Designing a nanobody against an HTH psq-type domain-containing protein

The target is an HTH psq-type domain-containing protein from Portunus trituberculatus, possibly just one domain of it: MAPKRPTPSTPSAAKKRKVLSLAQKMEVIESVEGGVGWTEAAKKFGLHEASVRTIYKARDKIRQSVH

The starting nanobody, numbered sequentially along its chain, is: QVQLVESGGGLVQAGDSLRLSCAASGRTASYYVMGWFRQALGKEREFVAVITSSIGFTYYTDSVKGRFTISRDNAKNTVYLQMNSLKPEDTAVYYCARKEPRGPYNPNDLDEWDYWGQGTQVTVSS

All structures and outcomes here are computed predictions, and none comes from an experiment.

1. What happens when Y31F+Y105F removes the hydroxyls from binder tyrosines in CDR1 and CDR3? Result: The design ranks worse than the start, which remains the running best. Binder Phe31 rests against target Arg63 as the tyrosine did. Binder Phe105 still covers target Glu33, Gly34 and Gly35 but cannot hydrogen-bond to the Glu33 backbone. That loss may matter, though the two mutations are not separated.

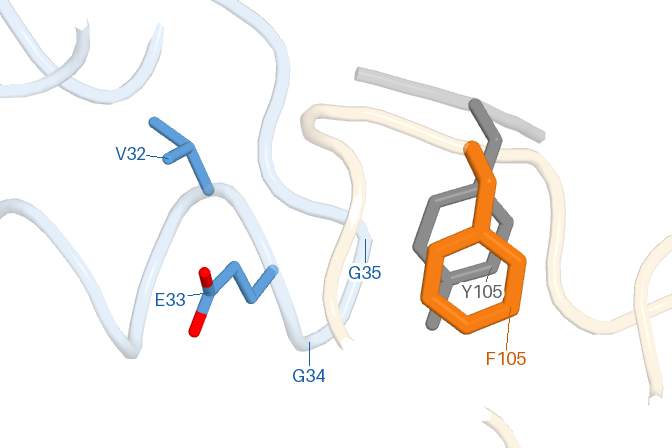
Y105F beside target Val32, Glu33, Gly34 and Gly35, with the old side chain gray, the new one orange and the target blue. Throughout, dashed lines are the polar contacts of just the one model drawn; only those that persist from model to model count as bonds in the text.

2. How does Y105F fare with a CDR2 partner, in Y59F+Y105F? Result: Predicted binding is reduced, and the start stays. Binder Tyr59 only grazes target Gly34 beforehand, while binder Tyr105 bonds to the backbone of target Glu33. The mutant cannot be placed reliably on the target, so its contacts offer no explanation.

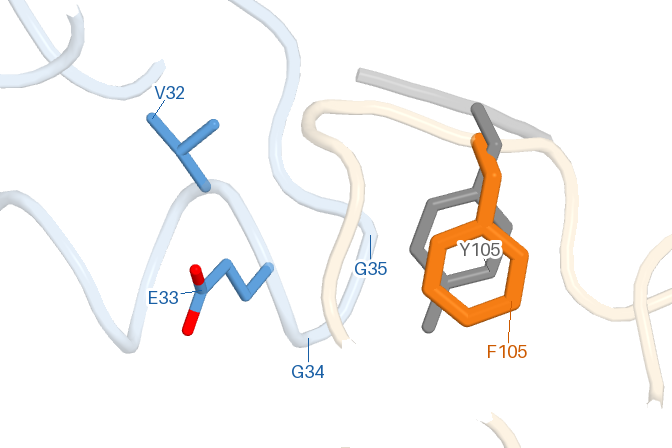
Y105F with target Val32, Glu33, Gly34 and Gly35.

3. What does P101K+Y105M do by putting flexible side chains into CDR3? Result: The modelled interaction gets stronger, and this becomes the running best. Binder Pro101 leaned on target Glu33, whereas Lys101 finds no stable partner. Binder Met105 keeps only target Gly34 and Gly35. Elsewhere, binder Tyr31 leaves target Arg63 to hydrogen-bond with Glu33, and binder Phe57 reaches target Lys44. The benefit may lie in this resettling.

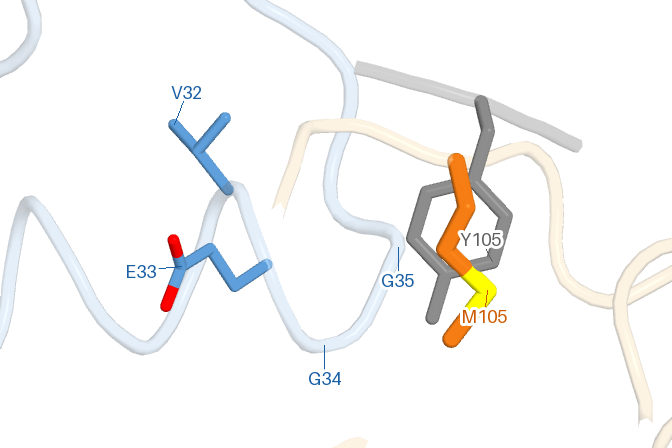
Y105M with target Val32, Glu33, Gly34 and Gly35.

4. How do asparagines in CDR2 and CDR3, V50N+G103N, affect the complex? Result: They are predicted to destabilize it and are dropped. Binder Asn50 replaces valine's packing on target Gly34 with a hydrogen bond to its backbone. Binder Asn103 only skims the target, losing the backbone bond Gly103 made to target Glu33. The new bond may not repay these losses.

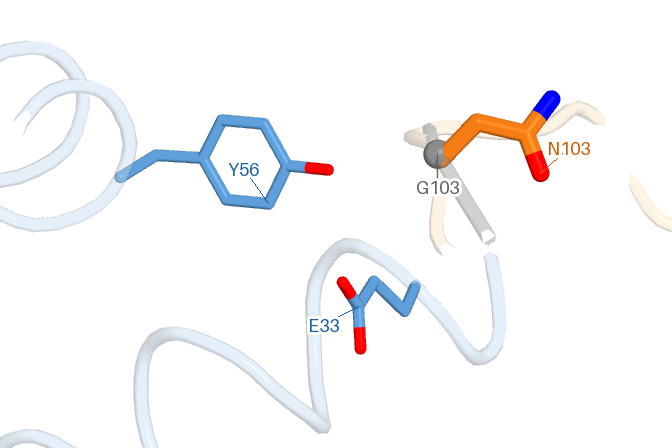
G103N with target Glu33 and Tyr56.

5. What about Y59F+G103Q, which removes a hydroxyl and adds a longer amide? Result: The predicted effect is negative, so design 3 remains the running best. Binder Phe59 keeps target Gly35 and Val36 but loses the tyrosine's packing and hydrogen bond with Glu40. Binder Gln103 gives up glycine's backbone bond to target Glu33. Binder Lys99 and Met105 gain bonds to the target backbone, apparently without compensating.

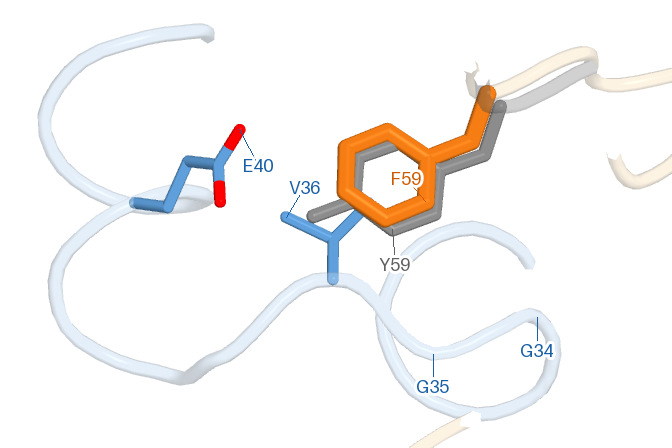
Y59F with target Gly34, Gly35, Val36 and Glu40.

6. What follows when M105F alone puts a ring back in CDR3? Result: The design ranks better and is carried forward. Binder Phe105 covers target Glu33 as well as the Gly34 and Gly35 that methionine touched, although binder Tyr31 loses its bond to Glu33. Glycines leave the backbone exposed, and a flat ring probably lies on it better than a flexible chain does.

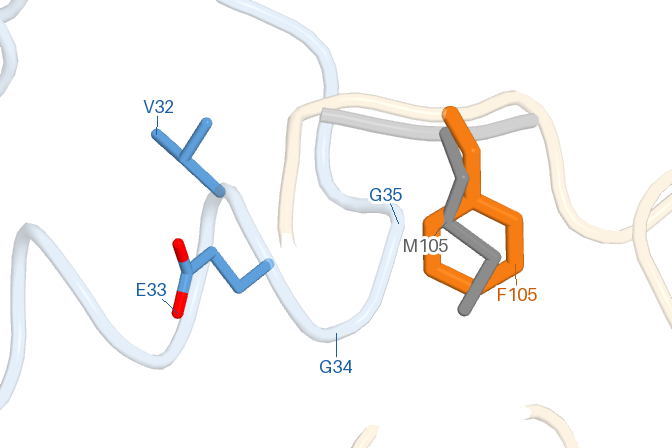
M105F with target Val32, Glu33, Gly34 and Gly35.

7. How does the binder respond to F57Y+P107G, an extra hydroxyl in CDR2 and a more flexible CDR3? Result: Predicted binding is sharply reduced, and design 6 stays. Binder Phe57 had nestled among target Glu30, Ser31, Val36 and Lys44, with binder Pro107 on target Gly35. No dependable pose emerges for the mutant, so the cause is unclear.

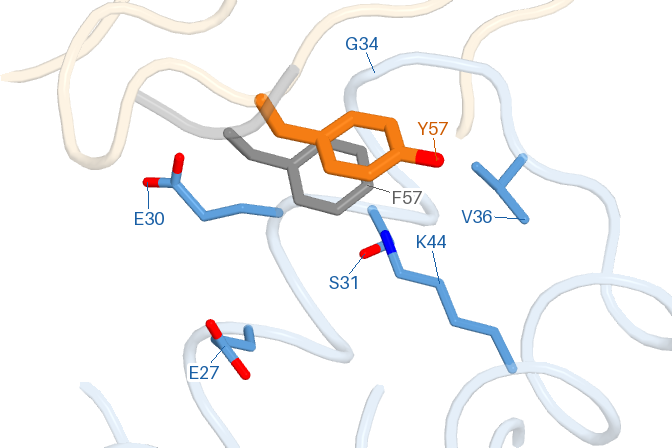
F57Y with target Glu27, Glu30, Ser31, Gly34, Val36 and Lys44.

8. What comes of Y31F+P107K, which drops a CDR1 hydroxyl and adds a CDR3 charge? Result: The pair is predicted to stabilize the complex, giving a new running best. Binder residue 31 hardly meets the target in either form. Binder Lys107 keeps proline's contact with target Gly35, adds a backbone-to-backbone hydrogen bond there, and forms a salt bridge with target Glu40. Proline has no backbone NH to donate, so its replacement is a plausible, though unisolated, source of the gain.

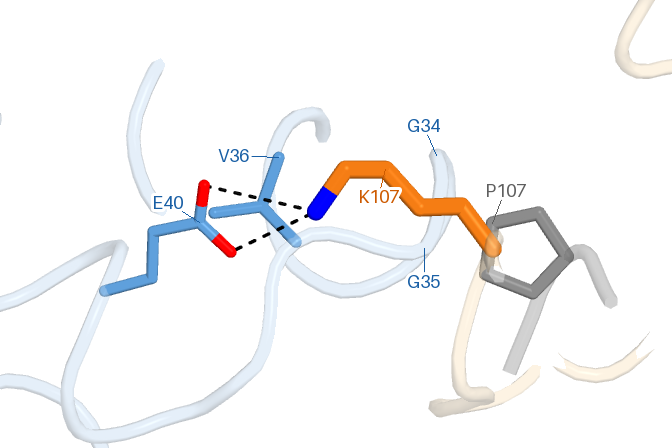
P107K with target Gly34, Gly35, Val36 and Glu40.

9. What if V33A+S54R shrinks a CDR1 residue and enlarges one in CDR2? Result: The design ranks far worse and is discarded. Binder Ala33 loses valine's contact with target Gly34. Binder Arg54 gives up serine's hydrogen bond to target Glu30 and lies against target Arg63, where the positive charges probably repel. Either mutation could be costly.

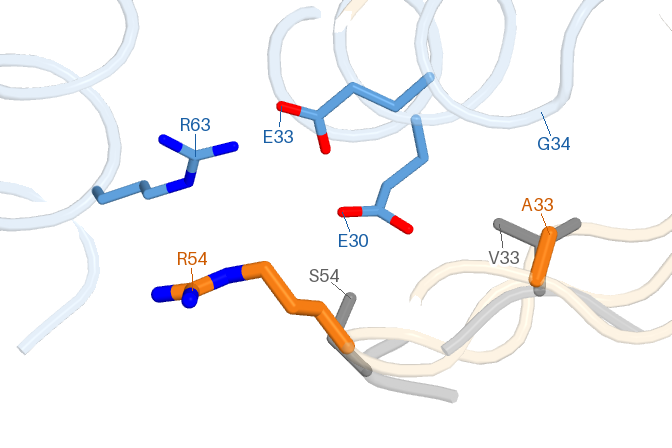
S54R and V33A with target Glu30, Glu33, Gly34 and Arg63.

10. Where does F31K+I55V lead, with a charge in CDR1 and a shorter CDR2 side chain? Result: The modelled interaction gets much weaker, leaving design 8 in place. Binder Lys31 has no lasting contact, where phenylalanine brushed target Glu30 and Glu33. Binder Val55 keeps target Met26 and Glu30 and gains a backbone bond to the latter, but loses isoleucine's reach to Glu27. These modest changes do not fully explain the drop.

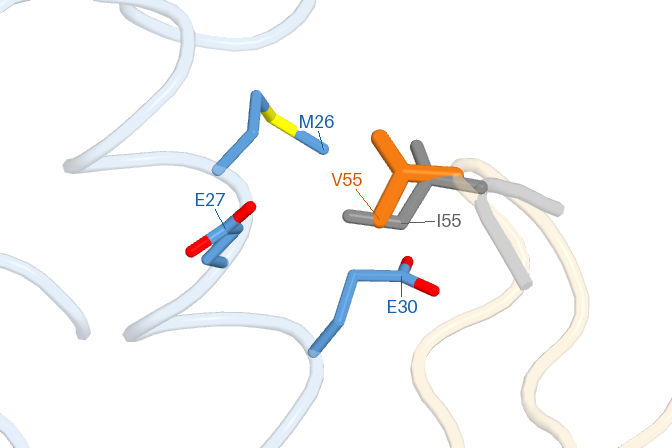
I55V with target Met26, Glu27 and Glu30.

11. What is the effect of aromatic rings in CDR2 and CDR3, T52H+P104Y? Result: The predicted effect is negative, and neither is kept. Binder His52 hydrogen-bonds to target Glu33 as well as threonine's partner, Glu30. Binder Tyr104 keeps proline's packing on target Val32, Trp38 and Tyr56 and adds a backbone bond to Tyr56. The contacts look richer, so they do not account for the outcome.

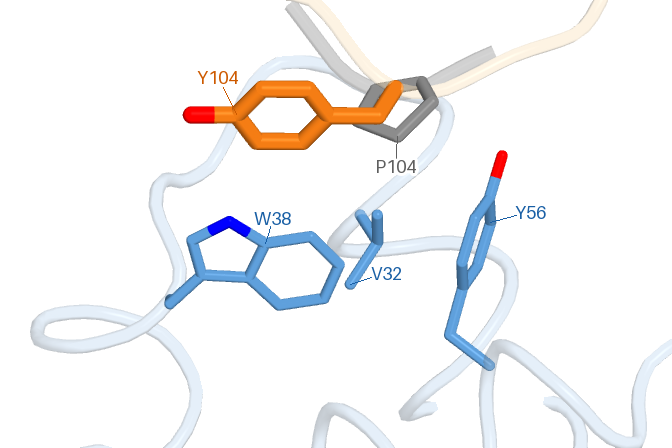
P104Y with target Val32, Trp38 and Tyr56.

12. How does V50Y+F105E do, adding a ring to CDR2 and trading one in CDR3 for an acid? Result: Predicted binding is reduced, so design 8 stands. Binder Tyr50 reaches further than valine, touching target Gly34 and Val36 and bonding to the backbone of Glu30 and Ser31. Binder Glu105 all but leaves the target's Glu33 to Gly35 stretch. An acid probably suits this glutamate-rich surface poorly.

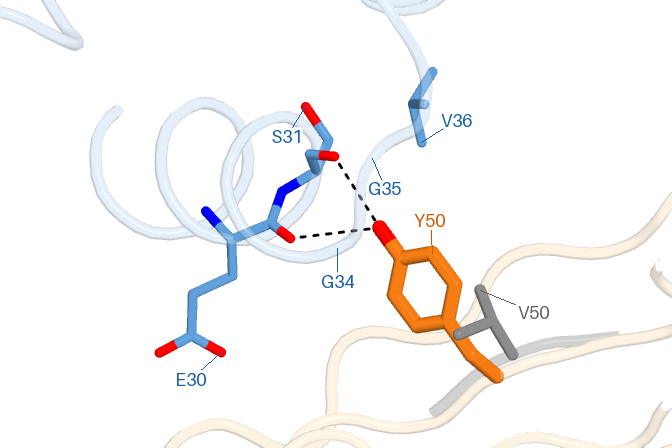
V50Y with target Glu30, Ser31, Gly34, Gly35 and Val36.

13. What happens when R102S+F105Y gives two CDR3 positions hydroxyls? Result: The pair is predicted to destabilize the complex greatly and is dropped. Binder Ser102 reduces arginine's salt bridge with target Glu33 to a hydrogen bond. Binder Tyr105 keeps the ring's packing and bonds to the backbone of target Glu33, Gly34 and Gly35, but binder Lys107 loses its backbone bond to Gly35. The lost charge pairing may contribute.

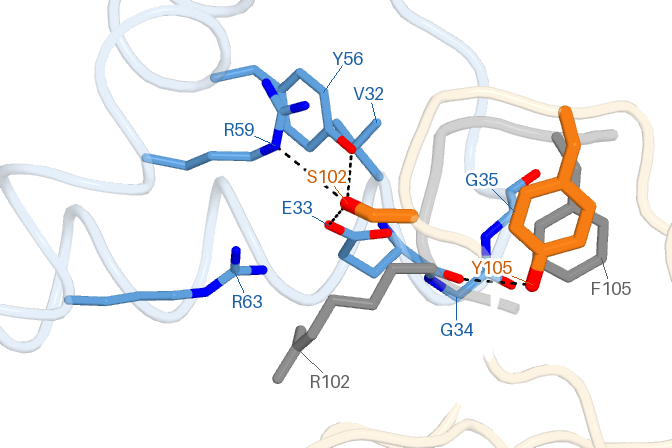
F105Y and R102S with target Val32, Glu33, Gly34, Gly35, Tyr56, Arg59 and Arg63.

14. How does the CDR2 histidine fare beside a CDR1 leucine, in F31L+T52H? Result: The design ranks far worse, and design 8 remains. Binder Leu31 loses phenylalanine's faint contact. Binder His52 hydrogen-bonds to target Glu33 instead of Glu30, while binder Arg102 loses its salt bridge with Glu33. Both histidine designs engage Glu33 and fall behind, hinting that the smaller threonine fits better.

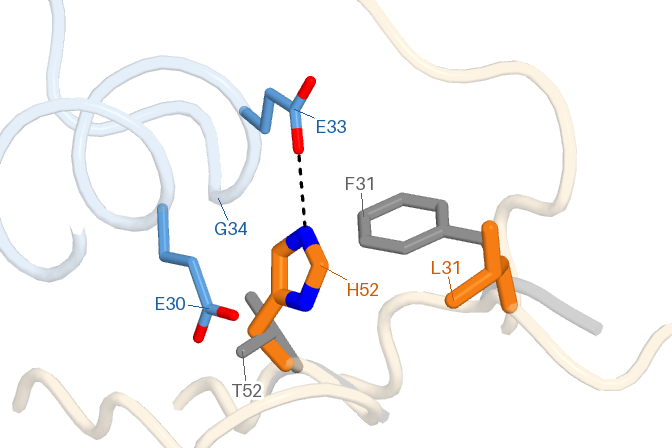
T52H and F31L with target Glu30, Glu33 and Gly34.

15. What does G103N+K107Y bring to CDR3? Result: Predicted binding is improved, and this becomes the running best. Binder Asn103 skims the target, as glycine does in design 8. Binder Tyr107 keeps the backbone bond to target Gly35, exchanges the Glu40 salt bridge for a hydrogen bond, and spreads over Val36 and Glu40. Binder Phe105 gains a backbone bond to target Val32. Broader packing may help, though either mutation could be responsible.

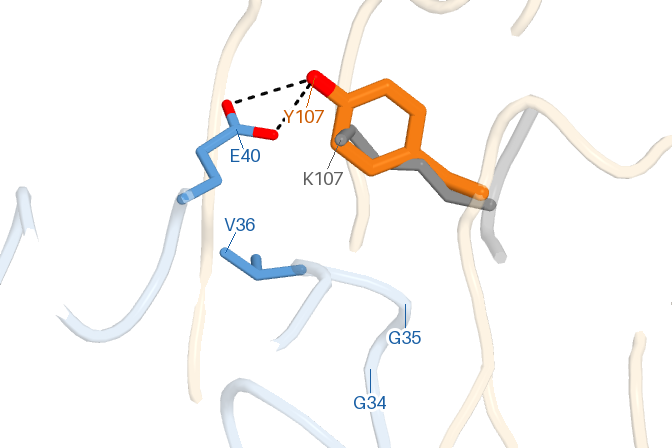
K107Y with target Gly34, Gly35, Val36 and Glu40.

16. What follows from R102S+N106T, placing small polar residues in CDR3? Result: The modelled interaction gets weaker, so design 15 stays. Binder Arg102 formed salt bridges with target Glu30 and Glu33, which Ser102 cannot do. Binder residue 106 is peripheral either way. As in design 13, the arginine's attraction to the acids seems to outweigh its closeness to target Arg63.

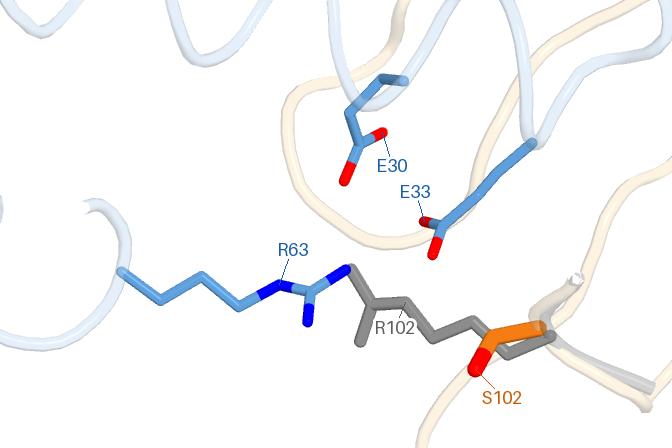
R102S with target Glu30, Glu33 and Arg63.

17. How does V33Q alone, a longer polar residue in CDR1, affect the complex? Result: The predicted effect is strongly negative, and valine is retained. Binder Gln33 loses contact with target Gly34 and the pose shifts, costing binder Thr52 and Ile55 their bonds to target Glu30. Alanine also lost Gly34, which suggests that valine's size and shape help seat the binder.

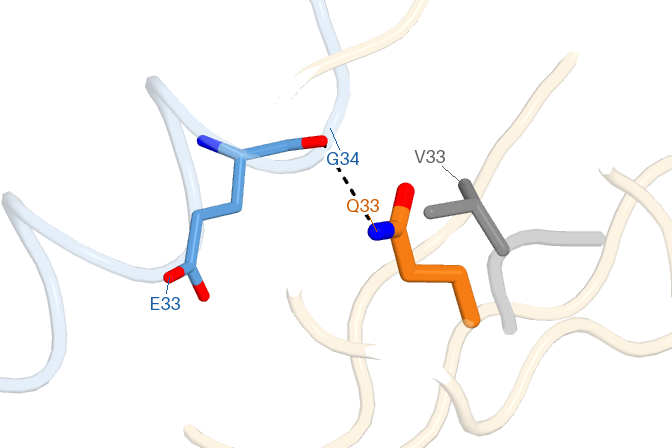
V33Q with target Glu33 and Gly34.

18. What does Y59F do on its own in CDR2? Result: Predicted binding is essentially unchanged, and design 15 is kept. Binder Phe59 loses the hydrogen bond to target Glu40 but still packs against Val36, Glu40 and Lys44. In this setting the hydroxyl appears dispensable.

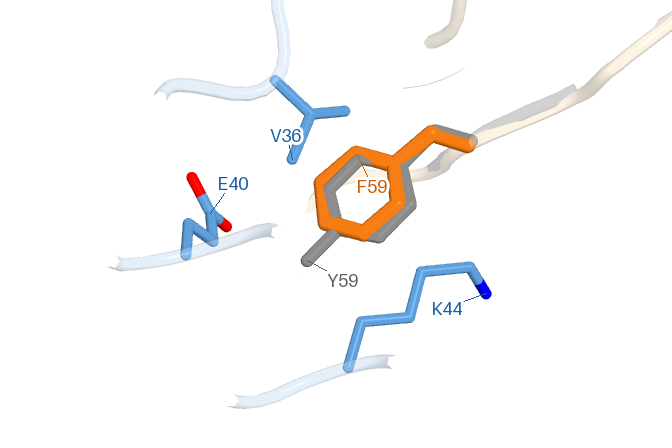
Y59F with target Val36, Glu40 and Lys44.

Design 15 is the overall best, ranking far better than the start, with a confidently predicted interface. It carries Y31F+P101K+G103N+Y105F+P107Y: QVQLVESGGGLVQAGDSLRLSCAASGRTASFYVMGWFRQALGKEREFVAVITSSIGFTYYTDSVKGRFTISRDNAKNTVYLQMNSLKPEDTAVYYCARKEKRNPFNYNDLDEWDYWGQGTQVTVSS

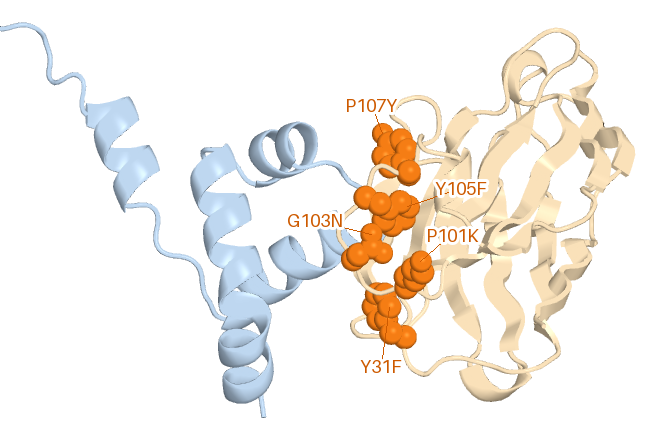
The whole final complex, with the target pale blue, the binder pale orange and side chains that differ from the start as orange spheres.

The predictions favor a binder that covers the target's exposed backbone around Gly34 and Gly35 and complements the acids on either side. On the binder, that means a flat ring at 105, a compact valine at 33, and a residue at 107 that bonds backbone to backbone with Gly35 and reaches Glu40, tyrosine being in the best design. Binder Arg102 pairs with target Glu30 and Glu33, while the small hydroxyl side chains of binder Thr52 and Ser54 also hold Glu30. Packing comes from binder Ile55 near target Met26, rings at binder 57 and 59 against target Val36 and Lys44, and binder Pro104 against target Val32, Trp38 and Tyr56.

The predictions disfavor glutamine at binder 33 and, less certainly because they come only in pairs, alanine at 33, histidine at 52, arginine at 54, serine at 102 and an acid at 105. Extra hydrogen bonds alone are no dependable route to better predicted binding.